Substitutions in a minibinder against a Sesamum gag domain protein

The target was a retrotransposon gag domain-containing protein from Sesamum.

Target sequence: MIFLKEFADKYTPPIFRNRKKVEFLELKQNELYVAEYELQFVQLTKYAPKEVSIDELRRDKFERGLRLKIREKIAIKPSSYGALMEVTLRAEETSLERSSTEAK

Starting binder sequence: SSELIEALAEASDLVGDPLIRESKGAYFRRIARSRSIRRAYRYARVFFERIEAMSEESSERFDRVIERIRRLLEEMARQ

The two are predicted to dock like this:
Amino acid sequence: MIFLKEFADKYTPPIFRNRKKVEFLELKQNELYVAEYELQFVQLTKYAPKEVSIDELRRDKFERGLRLKIREKIAIKPSSYGALMEVTLRAEETSLERSSTEAK
Amino acid sequence: SSELIEALAEASDLVGDPLIRESKGAYFRRIARSRSIRRAYRYARVFFERIEAMSEESSERFDRVIERIRRLLEEMARQ
């Protein structure tokens, strides 16, 4: 027997897809670590194909959702998604280290 | 650990997802260079979840690699 929720998710695709698209458009890092934010980002991109149709749009959307403190540390605009992940993860690691020694 | 990174690399190659391929280097460097097991676990766990989420079909080889990663992560979590 299928639960009503699971049945509705399978057999009302337009509502489910629109809700997931809104989740993607509103997605922000907020309190997430960058890795957790990226997990959500990647999982939701399938519901918003136009917004990530080319790599530049995907990178722009990801950057705009980052916490300001991390985004400010991206001095050179990355030219690929992989480069963006590299610099973003590094910026977060450095920020966390400085916070733990911030008493100085 | 090199065994975990090797298993993650094999699983990521089998999935063939371009975003996973582009980001894996960043994650592997964080796993290898993390100063704590807890941070290394977090990076590895999240990257593993991405691999699982992006897989469409599984083979016996893929299932074996996934199971190996799961066991390695469980051992790491007990540290």

All structures and binding effects here were computed rather than measured, and the predictions may be mistaken.

In the first round, the predicted binding call for Y27G with R35E was a large loss. Y27, on the binder's second helix, had rested against target A35, E38 and L89 and hydrogen-bonded to E38, while R35, in a binder loop, had no lasting contact. The variant could not be placed reliably on the target. Glycine removes both ring and hydroxyl and tends to weaken a helix, making it the likelier cause. The starting design remained the template, the best design so far.

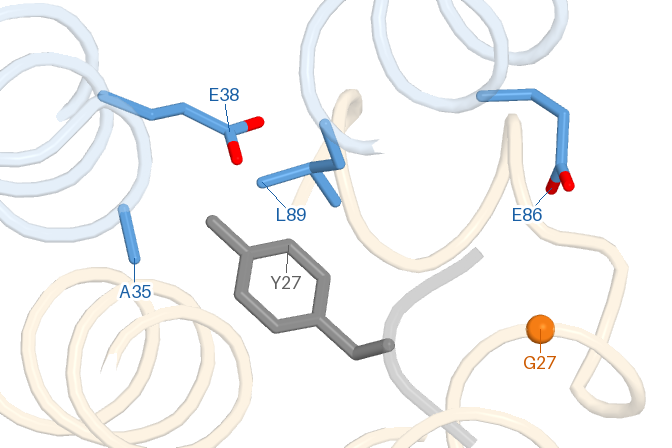
Y27G overlaid on the earlier pose near target A35, E38, E86 and L89, with the old side chain gray, the new residue orange and target residues blue. Each close-up shows one of several predicted models, with close polar atoms joined by dashes; a bond that most other predictions lack is treated as absent in the text.

E22H with R50D was predicted to be strongly unfavorable for binding. Binder E22 had touched target Y81, close to the like charge of D55. R50, on the binder's third helix, had formed a salt bridge with target E38 and lain against L39. No dependable complex emerged, perhaps because aspartate turned the attraction to E38 into repulsion.

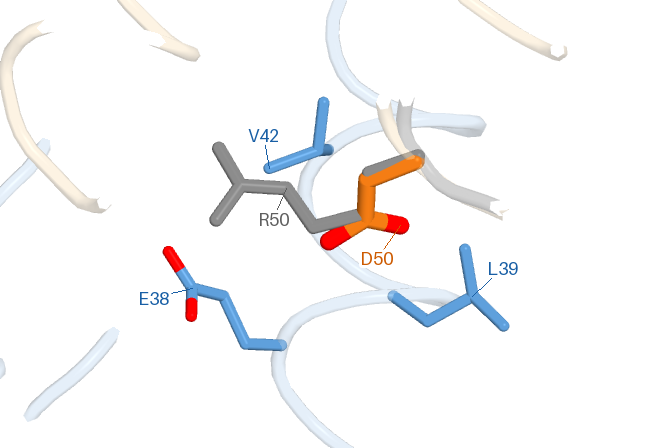
R50D overlaid on the earlier pose, with target E38, L39 and V42.

Should R30W and E49D be made, the prediction ran, recognition of the target would deteriorate sharply. Binder R30 had only grazed target E86, L89, R90 and E93, and E49 had leaned on target L39. Tryptophan adds rigid bulk and aspartate shortens the reach toward L39, but such modest contacts did not clearly explain why the variant found no settled position.

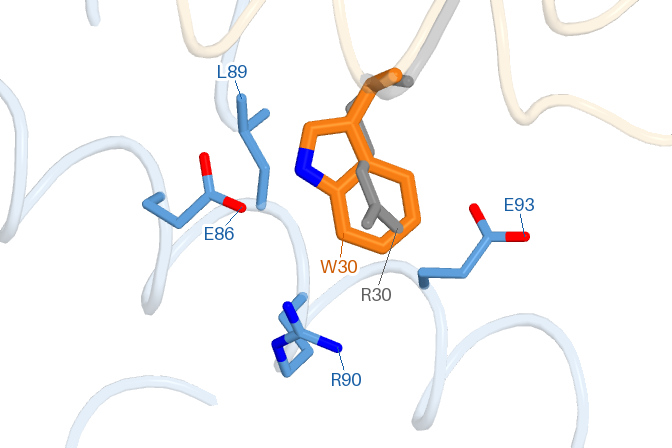
R30W with target E86, L89, R90 and E93.

For E22F with Y43I, the computed call was a heavy loss, and the binding mode became uncertain. Phenylalanine removed the binder's charge near target D55, but isoleucine could not supply the hydrogen bond from binder Y43 to target E93. Either that missing bond or a ring ill suited to position 22 could have been responsible.

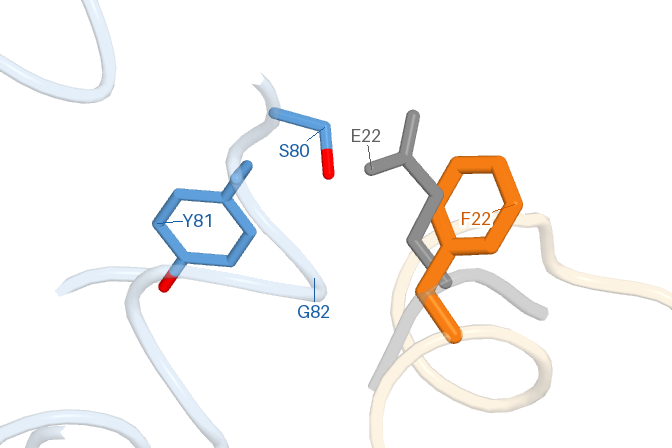
E22F with target S80, Y81 and G82.

Y27G with R42K was modelled as highly unfavorable. Binder R42 had lain against target Y33, and lysine kept its charge, while glycine again stripped away the contacts with target A35, E38 and L89. A second unplaceable variant carrying Y27G strengthened the suspicion that the tyrosine mattered.

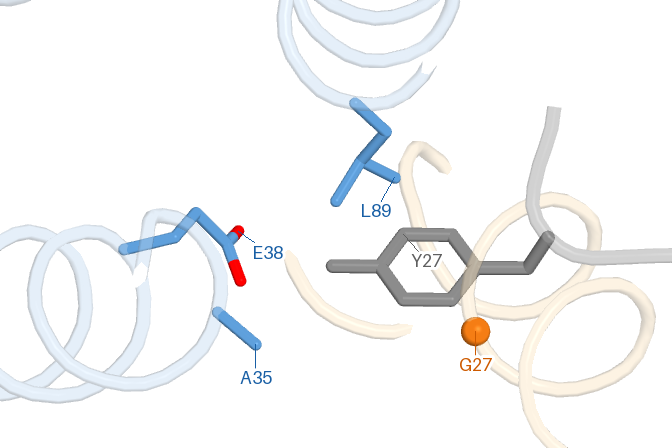
Y27G with target A35, E38 and L89.

With S23K and M54D, recognition was expected to deteriorate greatly. Binder S23 had sat against target M85, and binder M54 against target V42. Both substitutions brought a charge to a nonpolar partner, where shedding water is costly, which may be why no convincing complex formed.

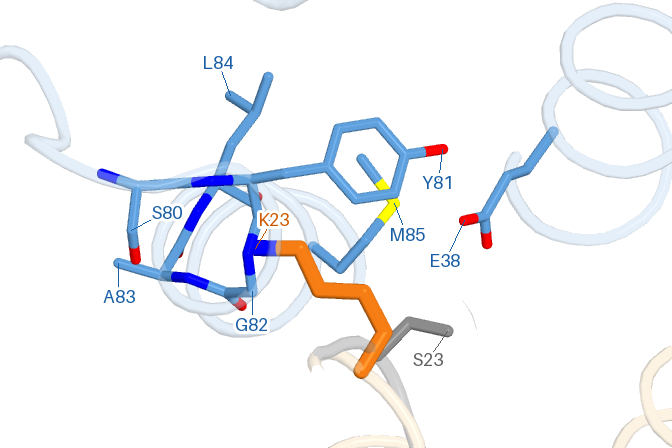
S23K overlaid on the earlier pose, with target E38, Y81 and M85 among the residues drawn.

The predicted call for L19D with Y27R was a severe loss, with no trustworthy placement. Binder L19 had nestled against target V42, R58 and Y81. Aspartate might have paired with R58, and arginine with E38, but any such pairing apparently could not replace the nonpolar surface of the leucine and the tyrosine ring.

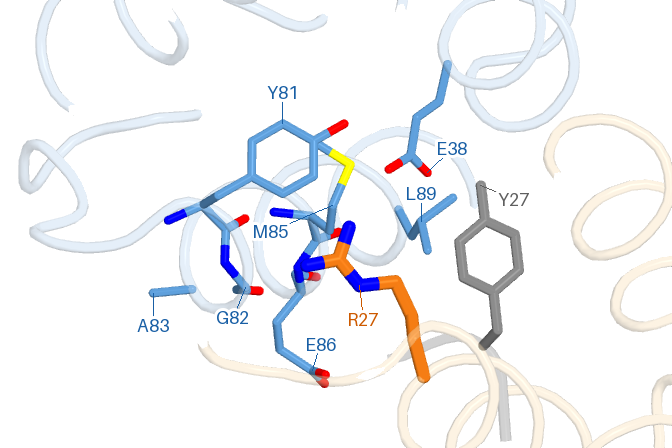
Y27R overlaid on the earlier pose, with target E38, M85 and L89 among the residues drawn.

L19W with S23T, both on the second helix, was predicted to be favorable for binding. Tryptophan kept the leucine's contacts with target V42, R58 and Y81 and extended to F41 and T45. Threonine retained target M85 and, with its extra methyl group, also met Y81. Elsewhere binder E22 gained a salt bridge to target R58, while binder A26 and Y27 lost touch with M85 and L89, respectively. Fuller coverage around Y81 plausibly accounted for the gain, though neither substitution was tried alone. This variant became the template.

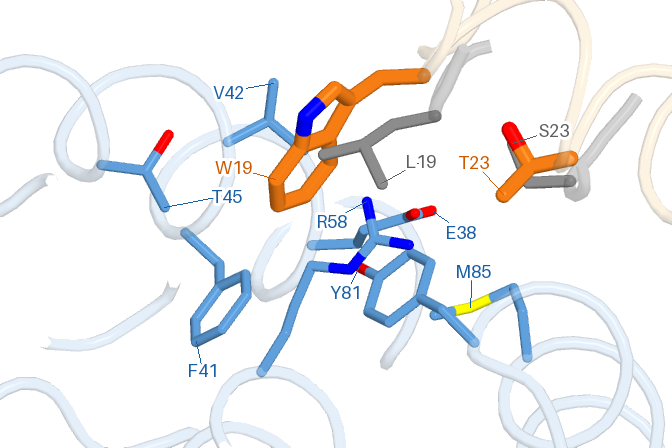
L19W and S23T with target E38, F41, V42, T45, R58, Y81 and M85.

Should T23W and V46N be introduced, recognition was forecast to worsen markedly. Binder T23 had fitted against target Y81 and M85, and V46, on the third helix, against target A35 and L39. The variant had no clear docking position. Tryptophan may have been too large for a site that accepted serine and threonine, or asparagine too polar for its neighbors.

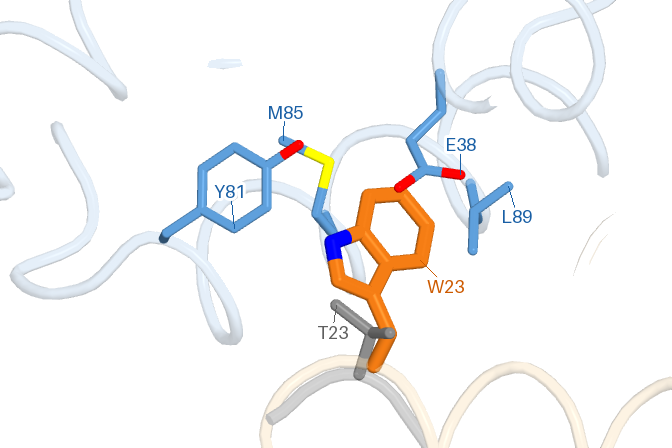
T23W with target E38, Y81, M85 and L89.

The computed call for E22L with Y27M was a large loss, again without a reliable complex. Leucine could not maintain the salt bridge from binder E22 to target R58. Methionine preserved some nonpolar bulk at position 27 but lacked the flat ring and the hydroxyl that had engaged target E38.

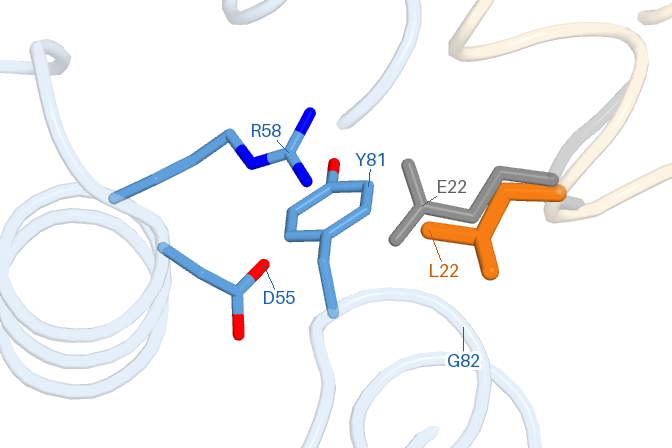
E22L overlaid on the earlier pose, with target D55, R58, Y81 and G82.

A26L with Y27L was predicted to be very unfavorable, and the binder's placement was unresolved. Binder A26 had sat directly against target E86, where leucine may have lacked room. At position 27, leucine gave up the hydrogen bond to target E38, suggesting that nonpolar character alone might not suffice there.

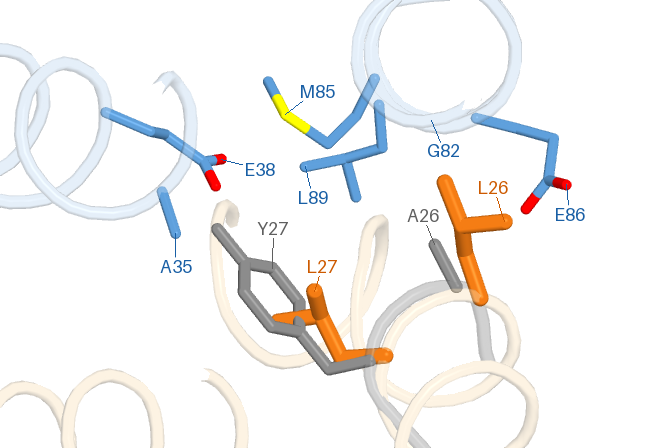
Y27L and A26L overlaid on the earlier pose, with target A35, E38, G82, M85, E86 and L89.

With E22D and R30S, recognition was expected to deteriorate. Aspartate kept both the salt bridge to target R58 and the awkward proximity to D55. In this template, binder R30 had formed salt bridges with target E86 and E93 and rested on L89 and E93, whereas serine only brushed L89. Binder R33 took up a bridge to E86 but came near the like charge of target R90, and binder A53 left target Q43. The shortening at position 30 seemed the more probable cause.

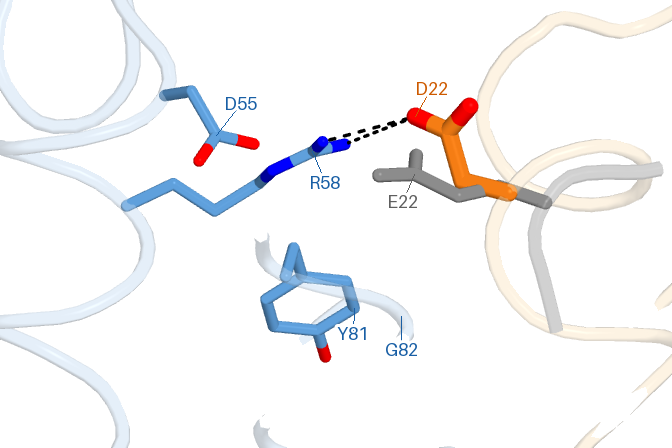
E22D with target D55, R58, Y81 and G82.

The predicted call for E22Q with V46T was a gain. Glutamine gave up the salt bridge to target R58, but it removed the like charge beside D55 and hydrogen-bonded to the backbone of target Y81 and G82. An amide can donate hydrogen bonds as well as accept them, which may have suited this spot. Threonine, similar in shape to valine, kept target A35 and L39 and added E36.

The surrounding contacts shifted too. Binder W19 exchanged target F41, V42 and T45 for D55, Y27 regained target L89, and R50 bonded to the backbone of target A35. The credit could not be divided, and both substitutions entered the template.

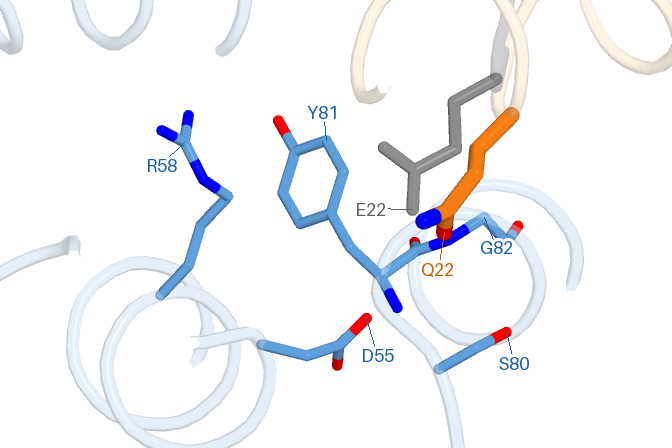
E22Q with target D55, R58, S80, Y81 and G82.

A26V with M54E was modelled as strongly unfavorable, although the complex still held together. Valine touched target E86 as alanine had. Binder M54 had lain against target V42, whereas glutamate merely skimmed V42 and K46, and binder R50 lost its backbone bond to target A35. As with M54D, trading a nonpolar contact for an acid probably contributed.

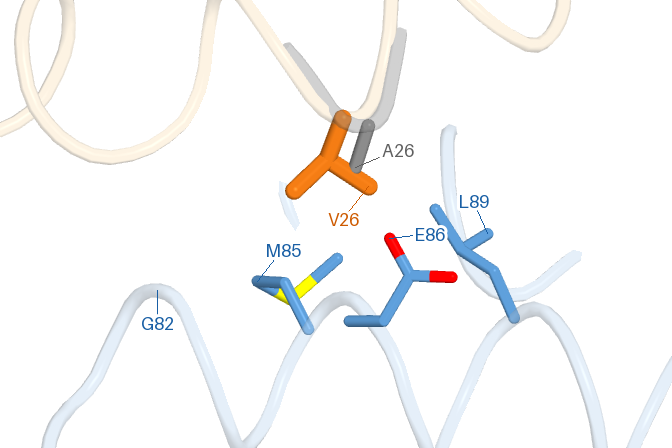
A26V with target G82, M85, E86 and L89.

Should R42A and R50I be made, recognition was predicted to improve. Alanine abandoned binder R42's contact with target Y33. Isoleucine stayed against target E38 and L39 but surrendered the arginine's salt bridge to E38 and its contact with V42. Elsewhere binder Q22 gained a hydrogen bond to target D55 and binder R35 a salt bridge to E97, while R30 lost its bridges to E86 and E93. The local contacts did not explain the gain, which may have come from the wider rearrangement. They did show that the bridge to E38 was dispensable. The pair was carried into the template.

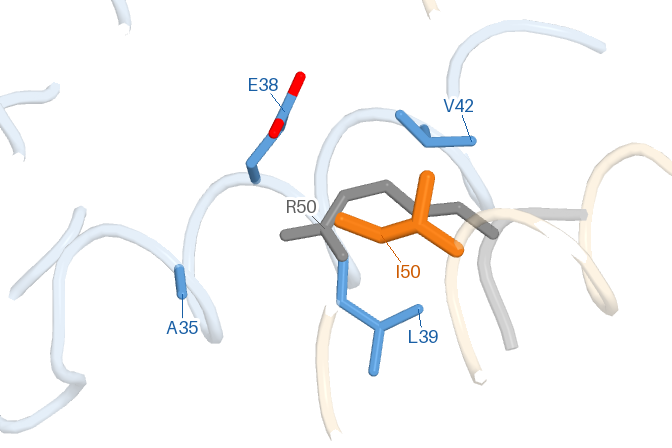
R50I with target A35, E38, L39 and V42.

For G25K with E49F, the computed call was a loss. Binder G25 had been at the fringe of target E86, and lysine found no steady partner. Phenylalanine touched target L39, as glutamate had. Binder R30 recovered its salt bridges, but Q22 lost its bond to target D55 and Y27 its close fit against E38 and L89. The larger side chains thus found nothing new and may have unsettled better contacts.

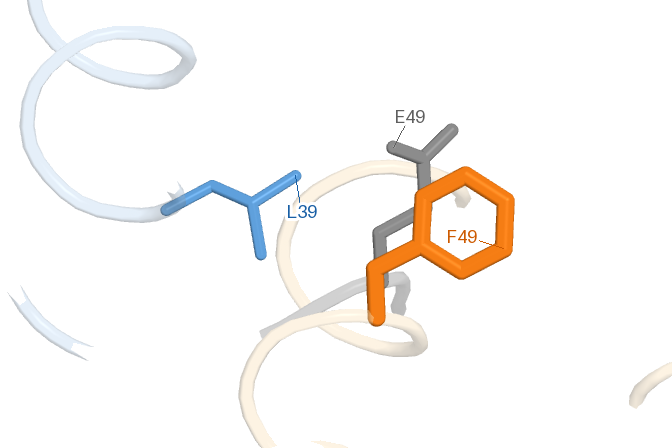
E49F with target L39.

R39E with I50L was predicted to be deeply unfavorable, leaving no credible complex. Binder R39 had lain against target Y33 and formed a salt bridge with E93, so glutamate would have set one acid against another. That seemed a likelier cause than the change of branching from isoleucine to leucine beside target E38 and L39, though the two were not separated.

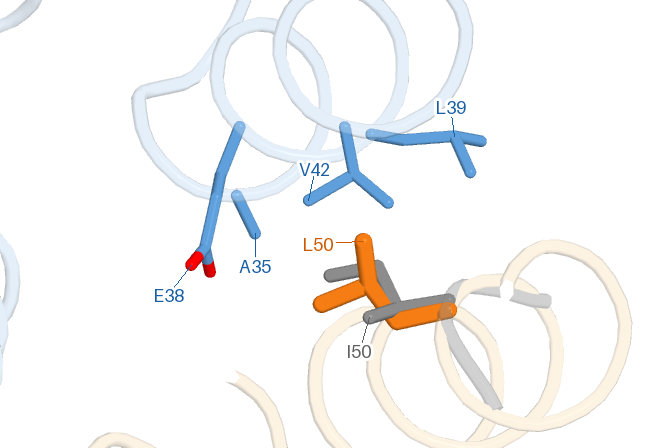
I50L overlaid on the earlier pose, with target A35, E38, L39 and V42.

With R30M and A53S, recognition was expected to continue essentially unaltered. Methionine kept the contact of binder R30 with target L89 and added R90 and E93. Serine, like alanine, stayed at the margin of target L39, V42 and Q43. A long side chain at position 30 apparently could serve without a charge in this template, which was kept as it was.

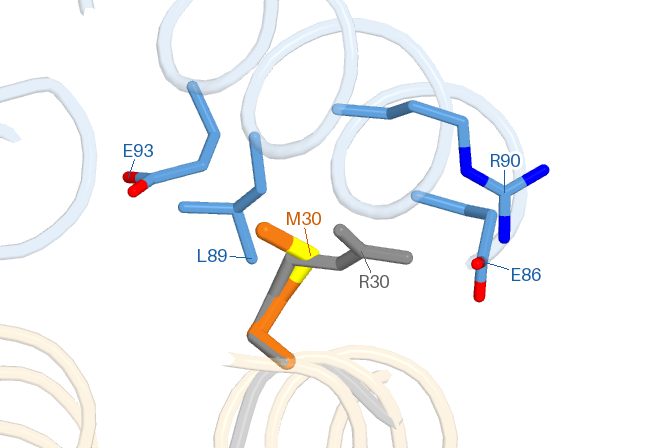
R30M with target E86, L89, R90 and E93.

The predicted call for A26V with A53V was a loss. Binder V26 added target M85 to its contact with E86, and V53 settled against target V42 and Q43, with a backbone hydrogen bond to K46. Yet binder Q22 lost its bond to target D55, and Y27 its snug contact with E38 and L89. The extra bulk may have pushed these residues out of place.

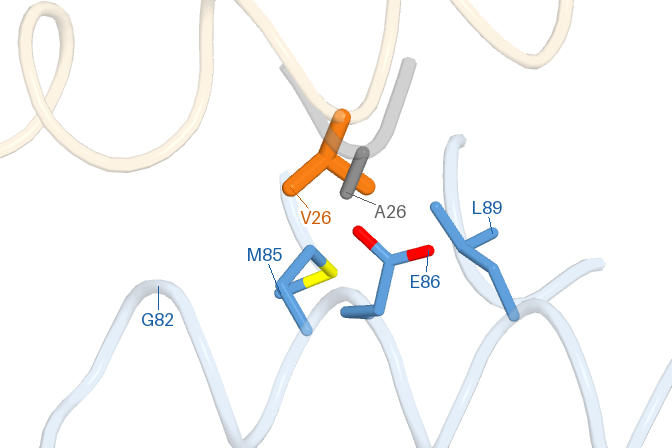
A26V with target G82, M85, E86 and L89.

The best design was therefore the template carrying L19W, E22Q, S23T, R42A, V46T and R50I. It was predicted to bind far better than the starting design, with a confidently modelled interface.

Final binder sequence: SSELIEALAEASDLVGDPWIRQTKGAYFRRIARSRSIRRAYAYARTFFEIIEAMSEESSERFDRVIERIRRLLEEMARQ

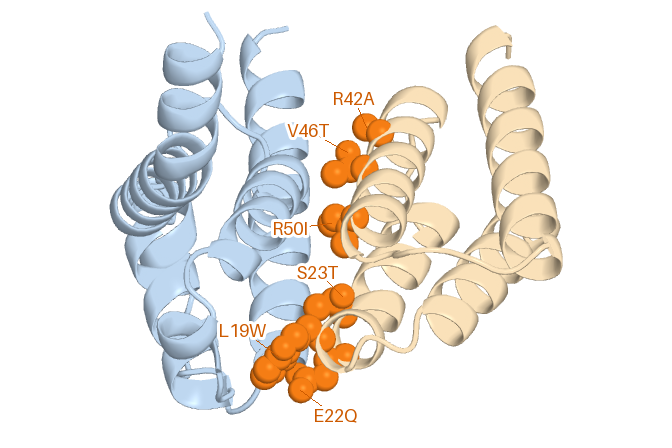
The final complex, with the target pale blue, the binder pale orange and the side chains that differ from the start as orange spheres.

On the binder's second helix, the predictions favored a large aromatic residue at 19 against target D55, R58 and Y81, a neutral amide at 22 bonding to D55 and the backbone of Y81 and G82, and a compact threonine at 23 against Y81 and M85. They favored alanine at 26 beside target E86, tyrosine at 27 between A35, E38 and L89, and a long side chain at 30 over L89. On the third helix, threonine at 46, isoleucine at 50 and methionine at 54 covered target A35, L39 and V42. Binder R29, R35 and R39 met the target acids E86, E97 and E93, and Y43 also bonded to E93.

The predictions went against designs that replaced Y27, enlarged position 26, put lysine or tryptophan at 23, or placed an acid at 19, 39, 50 or 54. Because substitutions always came in pairs, each of these preferences remained an inference. Overall, the favored designs covered the target's nonpolar patches without crowding them and offered its acidic groups hydrogen-bond donors or positive charges.